Substitutions in a minibinder against an APCDD1 domain-containing protein

The target, an APCDD1 domain-containing protein from Sphingomonadaceae: MILFATLLAASVAIPVQAEGLDGNWVSDCTPIGKGVRHGIITRIAIKDGAIEASARLYAKNDCQTPTLEVDYHGTDLQTRKNEDSILFHHTVASITLTPLSEAVVAQYNLVDGEVHGCGLKGWALNVPKSVAGRTCDPFYFAQERTTLYDAAWIADDAVQFASLPMIWTNADAGRRTSKPLPVRYNRAASK

The starting 64-residue binder: EEYSEEDDKIYDKIKKYFIENNKGSSFTEDDLKKLGLDDKDYYNAYRLVISVIFYLAFGLDLDL

The two are predicted to dock like this:
């Protein structure tokens, strides 16, 4: 007796193999702050309609002494080619700040914490807190479930964006800037 | 990355602009015009704005 196993033929969509935003992207240690004496390193992973971005701030521009980490998780990432750029959007799932030094913990817990620590208290070393939808005066973070719009340019195994990752605030599709910002994120080797 | 004392003066001007105008982290070419950072050196002007925004947007004001 031969048992006929009927395999349901699922339509196999061939994945689009064109080079796009999917990848792991890492900035060099970028000097920031007054006298450019501080540093930031940003890592961006884009895959399967999700974006995971992490920025680590450092006390000095050698990027050796961490002070703060910012983490962004976005979903429903979609892209569209537009001339020499890639237009895209993603939806805020979470935005967190994590103090990595006691100096940041102390600053964030000051009684005037609406300027520092986004109006939150009880900051602790290595403990993340959500800041989505909060104001760290005069700056603010997008609210959860907000769709944010950006553009990207890929060349020579690097990407540049029209906005600054982690602090995207543009919720208007018609308001993308037309030029890349000069921060470059190099394609990182996996793992 | 090279910088000068003139860049520090421009940094302070940008910081003051963002605070006084209640700017978020978004900026455009119009902000550069209002700051008097014309398109003579687009790359350098944007680097200075990014430096201010990235440091201040997270509520840091430590002079470490």
């Amino acid at each position: 007796m031969i048992l006929f196993a009927t395999l349901l033929a699922a339509s196999v969509a061939i994945p689009v193999q064109a080079e796009g935003l999917d990848g792991n992207w890492v900035s060099d240690c970028t000097p920031i702050g007054k006298g450019v004496r501080h540093g930031i390193i940003t890592r961006i992973a884009i895959k399967d309609g999700a974006i995971e971005a992490s920025a680590r701030l450092y006390a000095k521009n050698d990027c050796q002494t961490p002070t703060l980490e910012v983490d962004y998780h976005g979903t429903d990432l979609q892209t569209r080619k537009n001339e020499d750029s890639i237009l895209f959007h993603h939806t805020v799932a979470s935005i967190t700040l994590t103090p990595l030094s006691e100096a940041v913990v102390a600053q964030y817990n000051l009684v005037d914490g609406e300027v520092h620590g986004c109006g939150l208290k009880g900051w602790a070393l290595n403990v993340p807190k959500s800041v989505a939808g909060r104001t760290c005066d005069p700056f603010y973070f997008a609210q959860e479930r907000t769709t944010l719009y950006d553009a990207a340019w890929i060349a020579d195994d690097a990407v540049q964006f029209a906005s600054l990752p982690m602090i995207w605030t543009n919720a208007d599709a018609g308001r993308r800037t037309s030029k890349p910002l000069p921060v470059r994120y190099n394609r990182a080797a996996s793992k | 990355e090279e910088y000068s004392e003139e860049d520090d003066k421009i940094y302070d001007k940008i910081k003051k602009y963002f605070i006084e105008n209640n700017k978020g982290s978004s900026f455009t070419e119009d902000d550069l015009k209002k700051l008097g950072l014309d398109d003579k050196d687009y790359y350098n002007a944007y680097r200075l704005v990014i430096s201010v925004i990235f440091y201040l947007a997270f509520g840091l004001d430590l002079d470490l």

The site centered on a hydrophobic surface including target Ile32, Leu57, Phe139, Leu164 and Ile167. The binder's third helix covered it with Ile50, Ile53, Phe54, Ala57 and Phe58. The binder loop around Ser25 met target Thr169, while the binder's C-terminal tail lay near target Arg37 and Gln107. All structures and binding effects here were computed, and none was tested experimentally.

Each mutant was built on and compared with the reference, meaning the best design up to that point. All substitutions were in the binder.

Phe18Tyr + Lys23Arg + Phe58Glu was expected to weaken the complex. Phe58 had nestled among target Leu57, Leu68, Val70, Phe141 and Ile167, whereas glutamate lay against target His38 and the binder shifted. Tyr18 lost its hold on target Phe139, and Arg23 approached the similarly charged target Arg175. Losing an aromatic anchor was a plausible cause, though it was never tested alone.

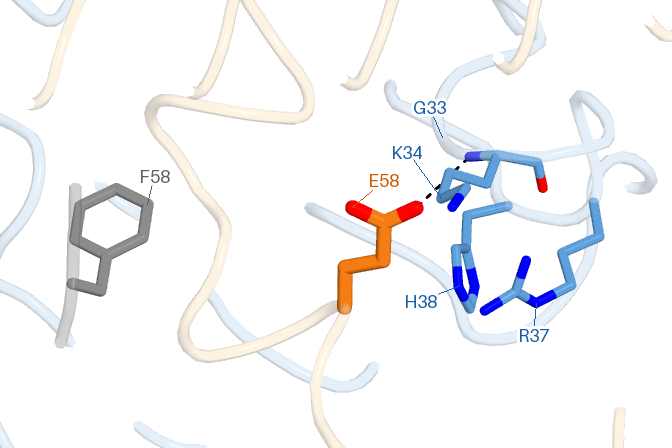
Phe58Glu near target Arg37 and His38, with the old side chain in gray (overlaid on the new pose), the new one in orange and target residues in blue. Only one of the repeated predictions is pictured each time, with dashes for its possible hydrogen bonds; the text follows the consensus of the predictions, so the two can differ.

After Tyr3Ala + Leu56Thr + Asp61Leu, the predicted affinity was lower. Ala3 kept target Gly35 but lost Val36, Thr56 set a polar group against target Pro138 and Phe139, and Leu61 only grazed target Gln107. Reduced hydrophobic burial may have been the cost.

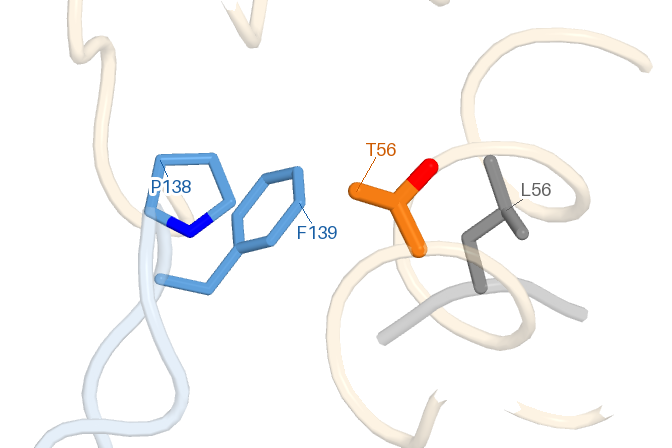
Leu56Thr beside target Pro138 and Phe139.

What Tyr42Ile + Ser51Phe + Leu62Lys produced in the model was weaker binding. Binder positions 42 and 51 lost their hydrogen bonds to the backbone of target Pro180 and Gly33, respectively. Phe51 met target Ile32 instead, Lys62 scarcely reached target Gln107, and the binder moved on the site.

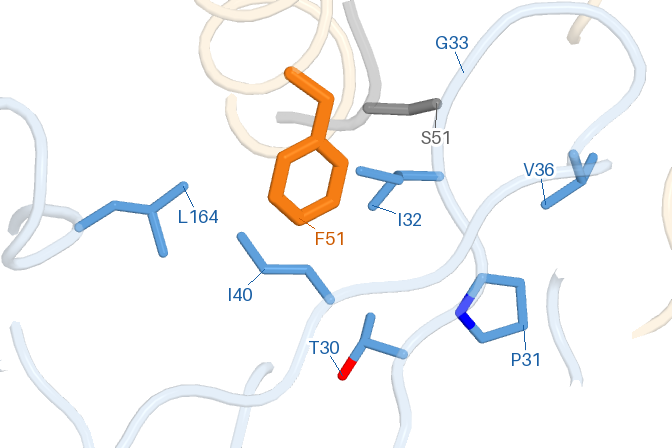
Ser51Phe with target Pro31, Ile32 and Gly33.

For Ser25Asn, binding was expected to be on par with the reference's. Serine had hydrogen-bonded to the backbone of target Ile167. The longer asparagine bonded to that of target Tyr140 and touched Phe139 and Thr169, apparently an even trade. It was not kept.

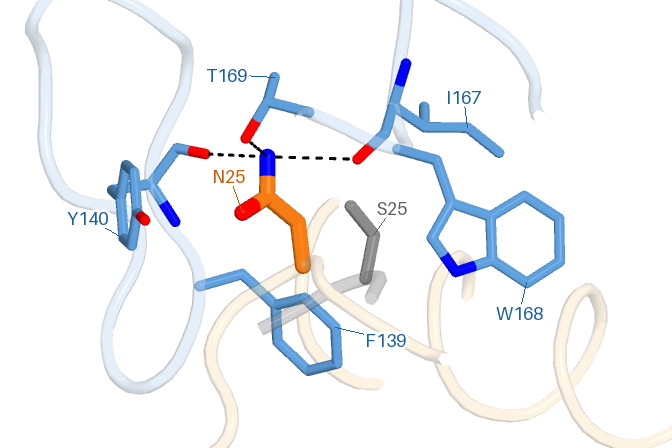
Ser25Asn among target Phe139, Tyr140, Ile167 and Thr169.

Swapped into the reference, Tyr46Trp did not appreciably alter predicted binding. The larger ring retained target Leu181 and Pro182 and added Trp168, but contacts elsewhere were both gained and lost. Tyrosine stayed.

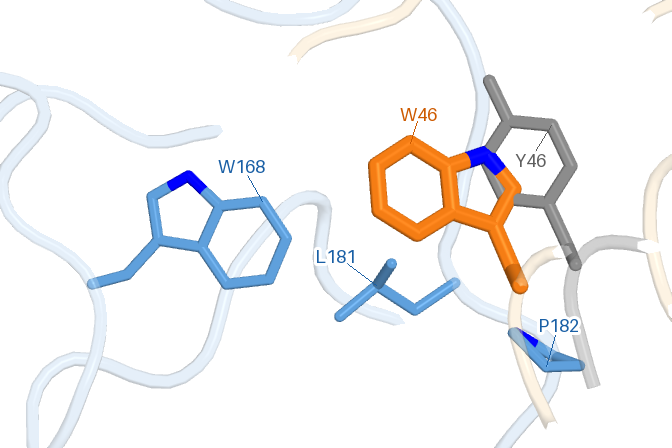
Tyr46Trp with target Trp168, Leu181 and Pro182.

Phe27Tyr was expected to leave the complex about as stable as before. The ring exchanged target Leu181 for Trp168, seemingly one nonpolar partner for a comparable one. The starting design remained the reference.

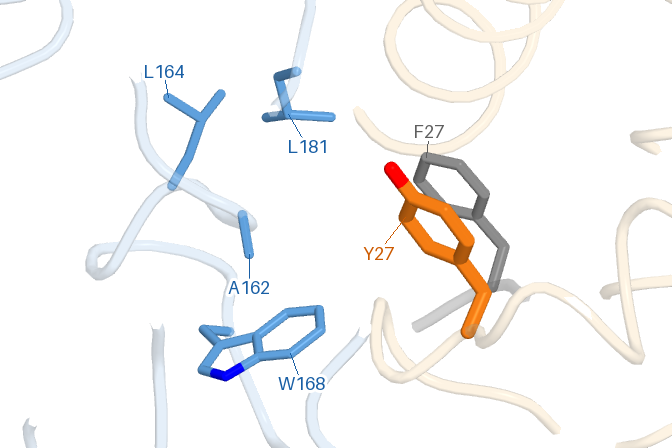
Phe27Tyr near target Trp168 and Leu181.

After Asp63Leu, the computed affinity was higher. Aspartate had formed a salt bridge with target Arg37, while leucine settled against target Thr67 and Val104. New hydrogen bonds also joined binder Glu29, Tyr55 and the Leu60 backbone to target Ser178, Glu114 and His38, respectively. Exposed salt bridges compete with water, so a hydrophobic resting place for the tail was probably worth more. This mutant became the reference.

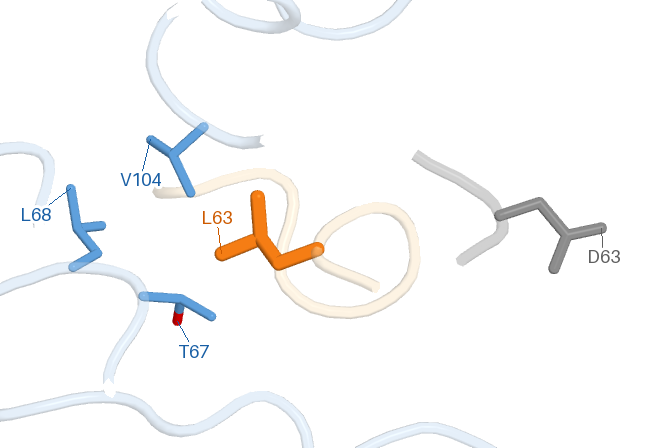
Asp63Leu with target Thr67, Leu68 and Val104, the old binder overlaid on the new pose.

Ser51Phe alone produced much weaker predicted binding. Serine's hydrogen bond to the backbone of target Gly33 disappeared, and the ring made almost no contact in return. Binder Tyr55 also lost its bond to target Glu114.

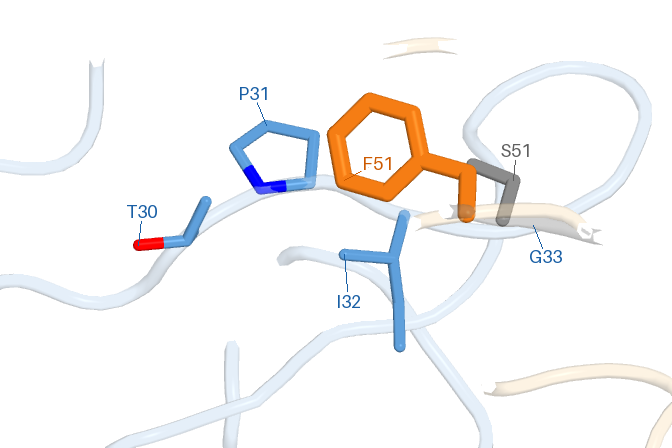
Ser51Phe beside target Thr30 through Gly33.

For Glu29Asp + Arg47Phe + Asp61Tyr, binding was expected to be far weaker than the reference's. The shorter Asp29 lost the hydrogen bond to target Ser178. Binder position 61 gave up hydrogen bonds with target Lys34 and Arg37 to lie against His116. Phe47 gained target Pro182, but any benefit was evidently outweighed.

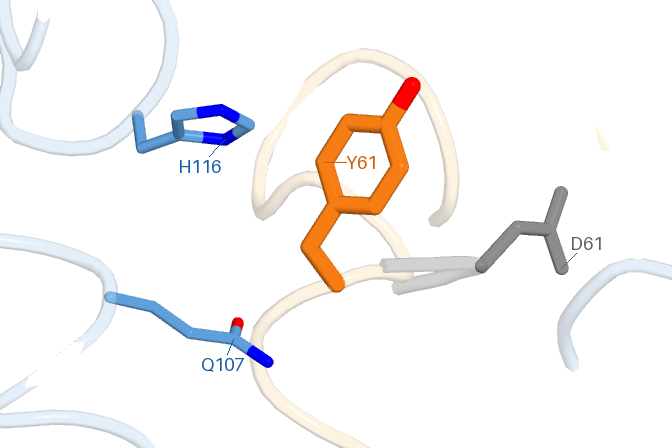
Asp61Tyr near target Gln107 and His116, the old binder overlaid on the new pose.

Swapped into the reference, Ser26Asp + Ser51Phe + Tyr55Asp boosted predicted binding. Asp26 kept the hydrogen bond to target Thr169, touched Asn170 and formed a salt bridge with Arg175. Phe51 now lay against target Pro31, Ile32, Gly33 and Val36, while Asp55 lacked tyrosine's bond to target Glu114. Removing the bulky Tyr55, one helical turn away, may have made room for Phe51, although the credit could not be assigned to any one substitution. All three were carried forward.

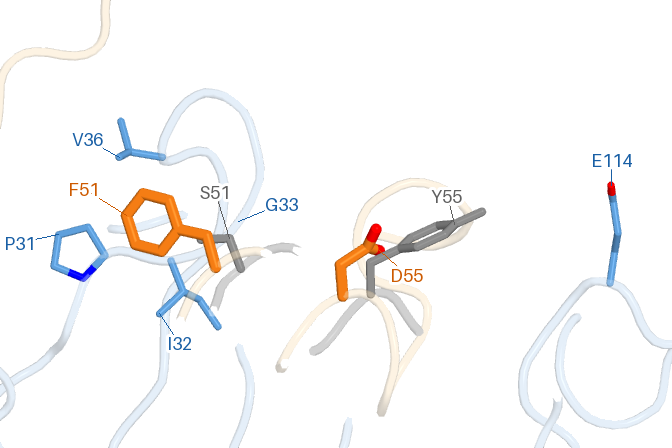
Ser51Phe + Tyr55Asp with target Pro31, Ile32, Gly33, Val36 and Glu114.

Leu62Lys was expected to strengthen the complex. Leucine had only brushed target Glu114 and Val115, whereas lysine formed a salt bridge with Glu114, and the backbone of binder Gly59 bonded to target Gln107. In the earlier triple mutant, Lys62 had found no acidic partner, so its value probably depended on where the tail sat. It joined the reference.

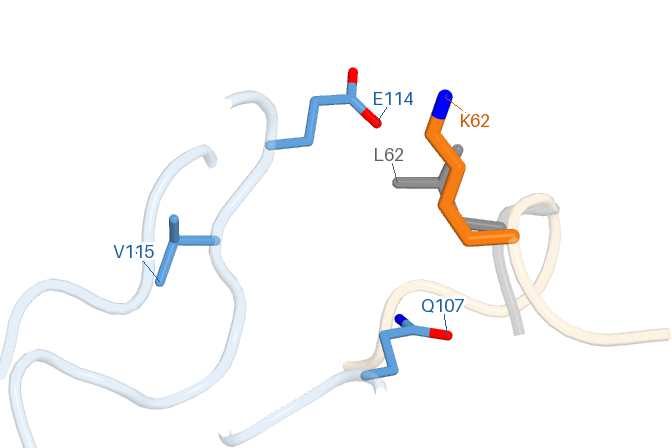
Leu62Lys near target Gln107, Glu114 and Val115.

After Ser25Asn in this background, the modeled affinity was lower. By now serine was hydrogen-bonded to both Ile167 and Thr169 of the target. Asparagine again reached target Tyr140 but kept only part of that network, and binder Asp26 lost its salt bridge. A formerly neutral substitution seemingly had more to disrupt here.

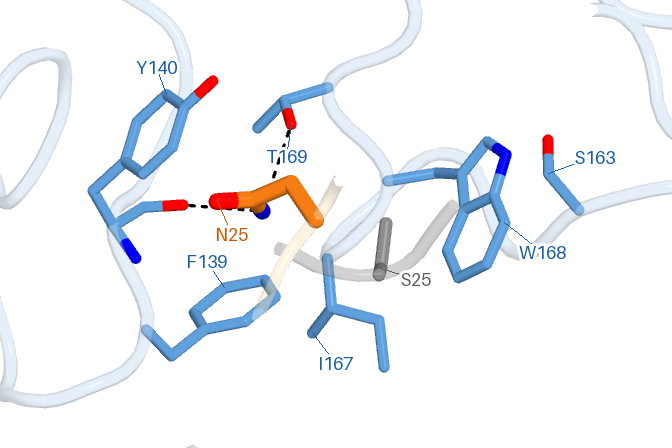
Ser25Asn with target Tyr140, Ile167 and Thr169.

What Arg47Leu + Asp61Asn + Leu63Tyr produced was weaker predicted binding. Asn61 traded a salt bridge with target Arg37 for a hydrogen bond to His38, and Tyr63 kept target Gln107 but lost Val104. Leu47 leaned on target Pro182, and the binder repositioned.

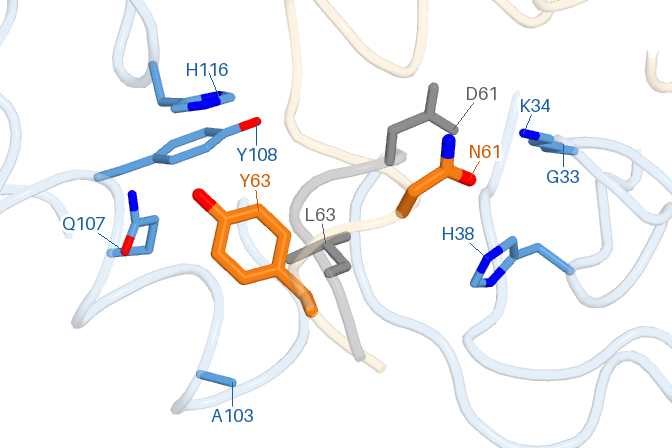
Asp61Asn + Leu63Tyr near target Lys34, His38 and Gln107.

For Arg47Leu alone, binding was expected to be far weaker than the reference's. Arginine had only skimmed target Val36 and Pro182, and leucine met Pro182 more fully, so the local contacts did not explain the loss. The binder did shift, with its Ser25 leaving target Ile167, which suggested an indirect effect.

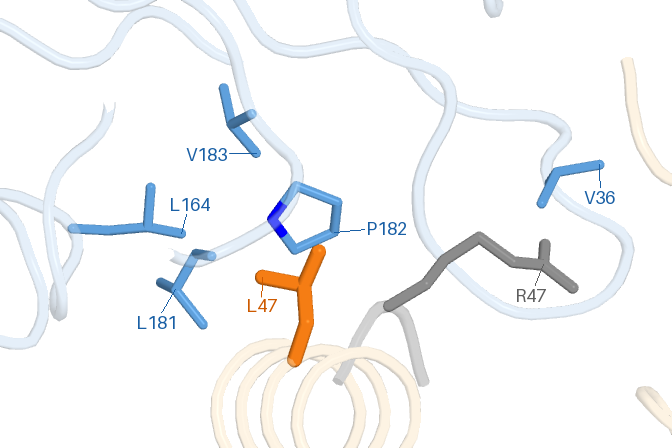
Arg47Leu with target Val36, Leu181 and Pro182.

Swapped into the reference, Ala57Val impaired modeled binding. Valine added target Phe141 and Ile167 to alanine's contact with Phe139, yet binder Asp26 lost its salt bridge and Gly59 its hydrogen bond. The branched side chain may have been too bulky for this close approach, and valine also suits helices less well.

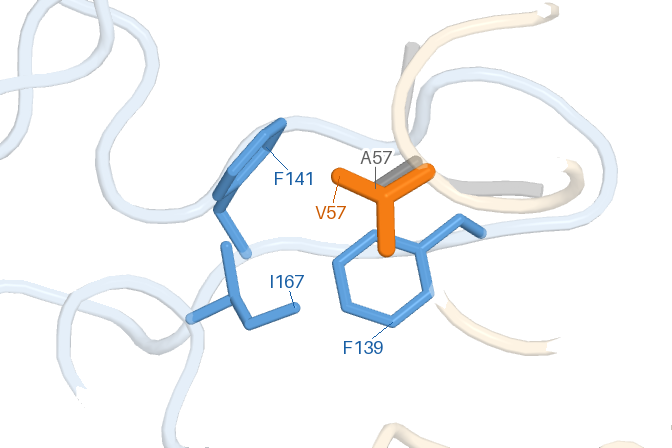
Ala57Val among target Phe139, Phe141 and Ile167.

The best design carried Ser26Asp + Ser51Phe + Tyr55Asp + Leu62Lys + Asp63Leu and was predicted to bind far better than the start: EEYSEEDDKIYDKIKKYFIENNKGSDFTEDDLKKLGLDDKDYYNAYRLVIFVIFDLAFGLDKLL

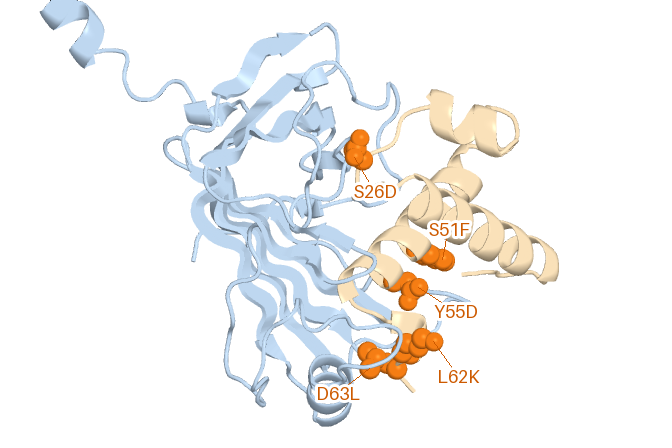
The final complex, with the target pale blue, the binder pale orange and the substituted side chains as orange spheres.

Overall, the predictions favored a binder with a hydrophobic helix face built on Ile50, Phe54 and Phe58, with a small alanine at 57. In the loop, they favored a compact hydrogen-bonding serine at 25 and, as part of a combined change, an aspartate at 26 facing target Arg175. The tail did best with Asp61 opposite target Arg37, Lys62 opposite target Glu114 and a nonpolar Leu63 on target Val104. Binder positions 27 and 46 each tolerated another aromatic residue.

The models argued against leucine at binder position 47, valine at 57 and, less directly, a charge at 58 or the loss of Asp61. Phe51 was favored only in the company of Asp26 and Asp55, so it should not be borrowed on its own.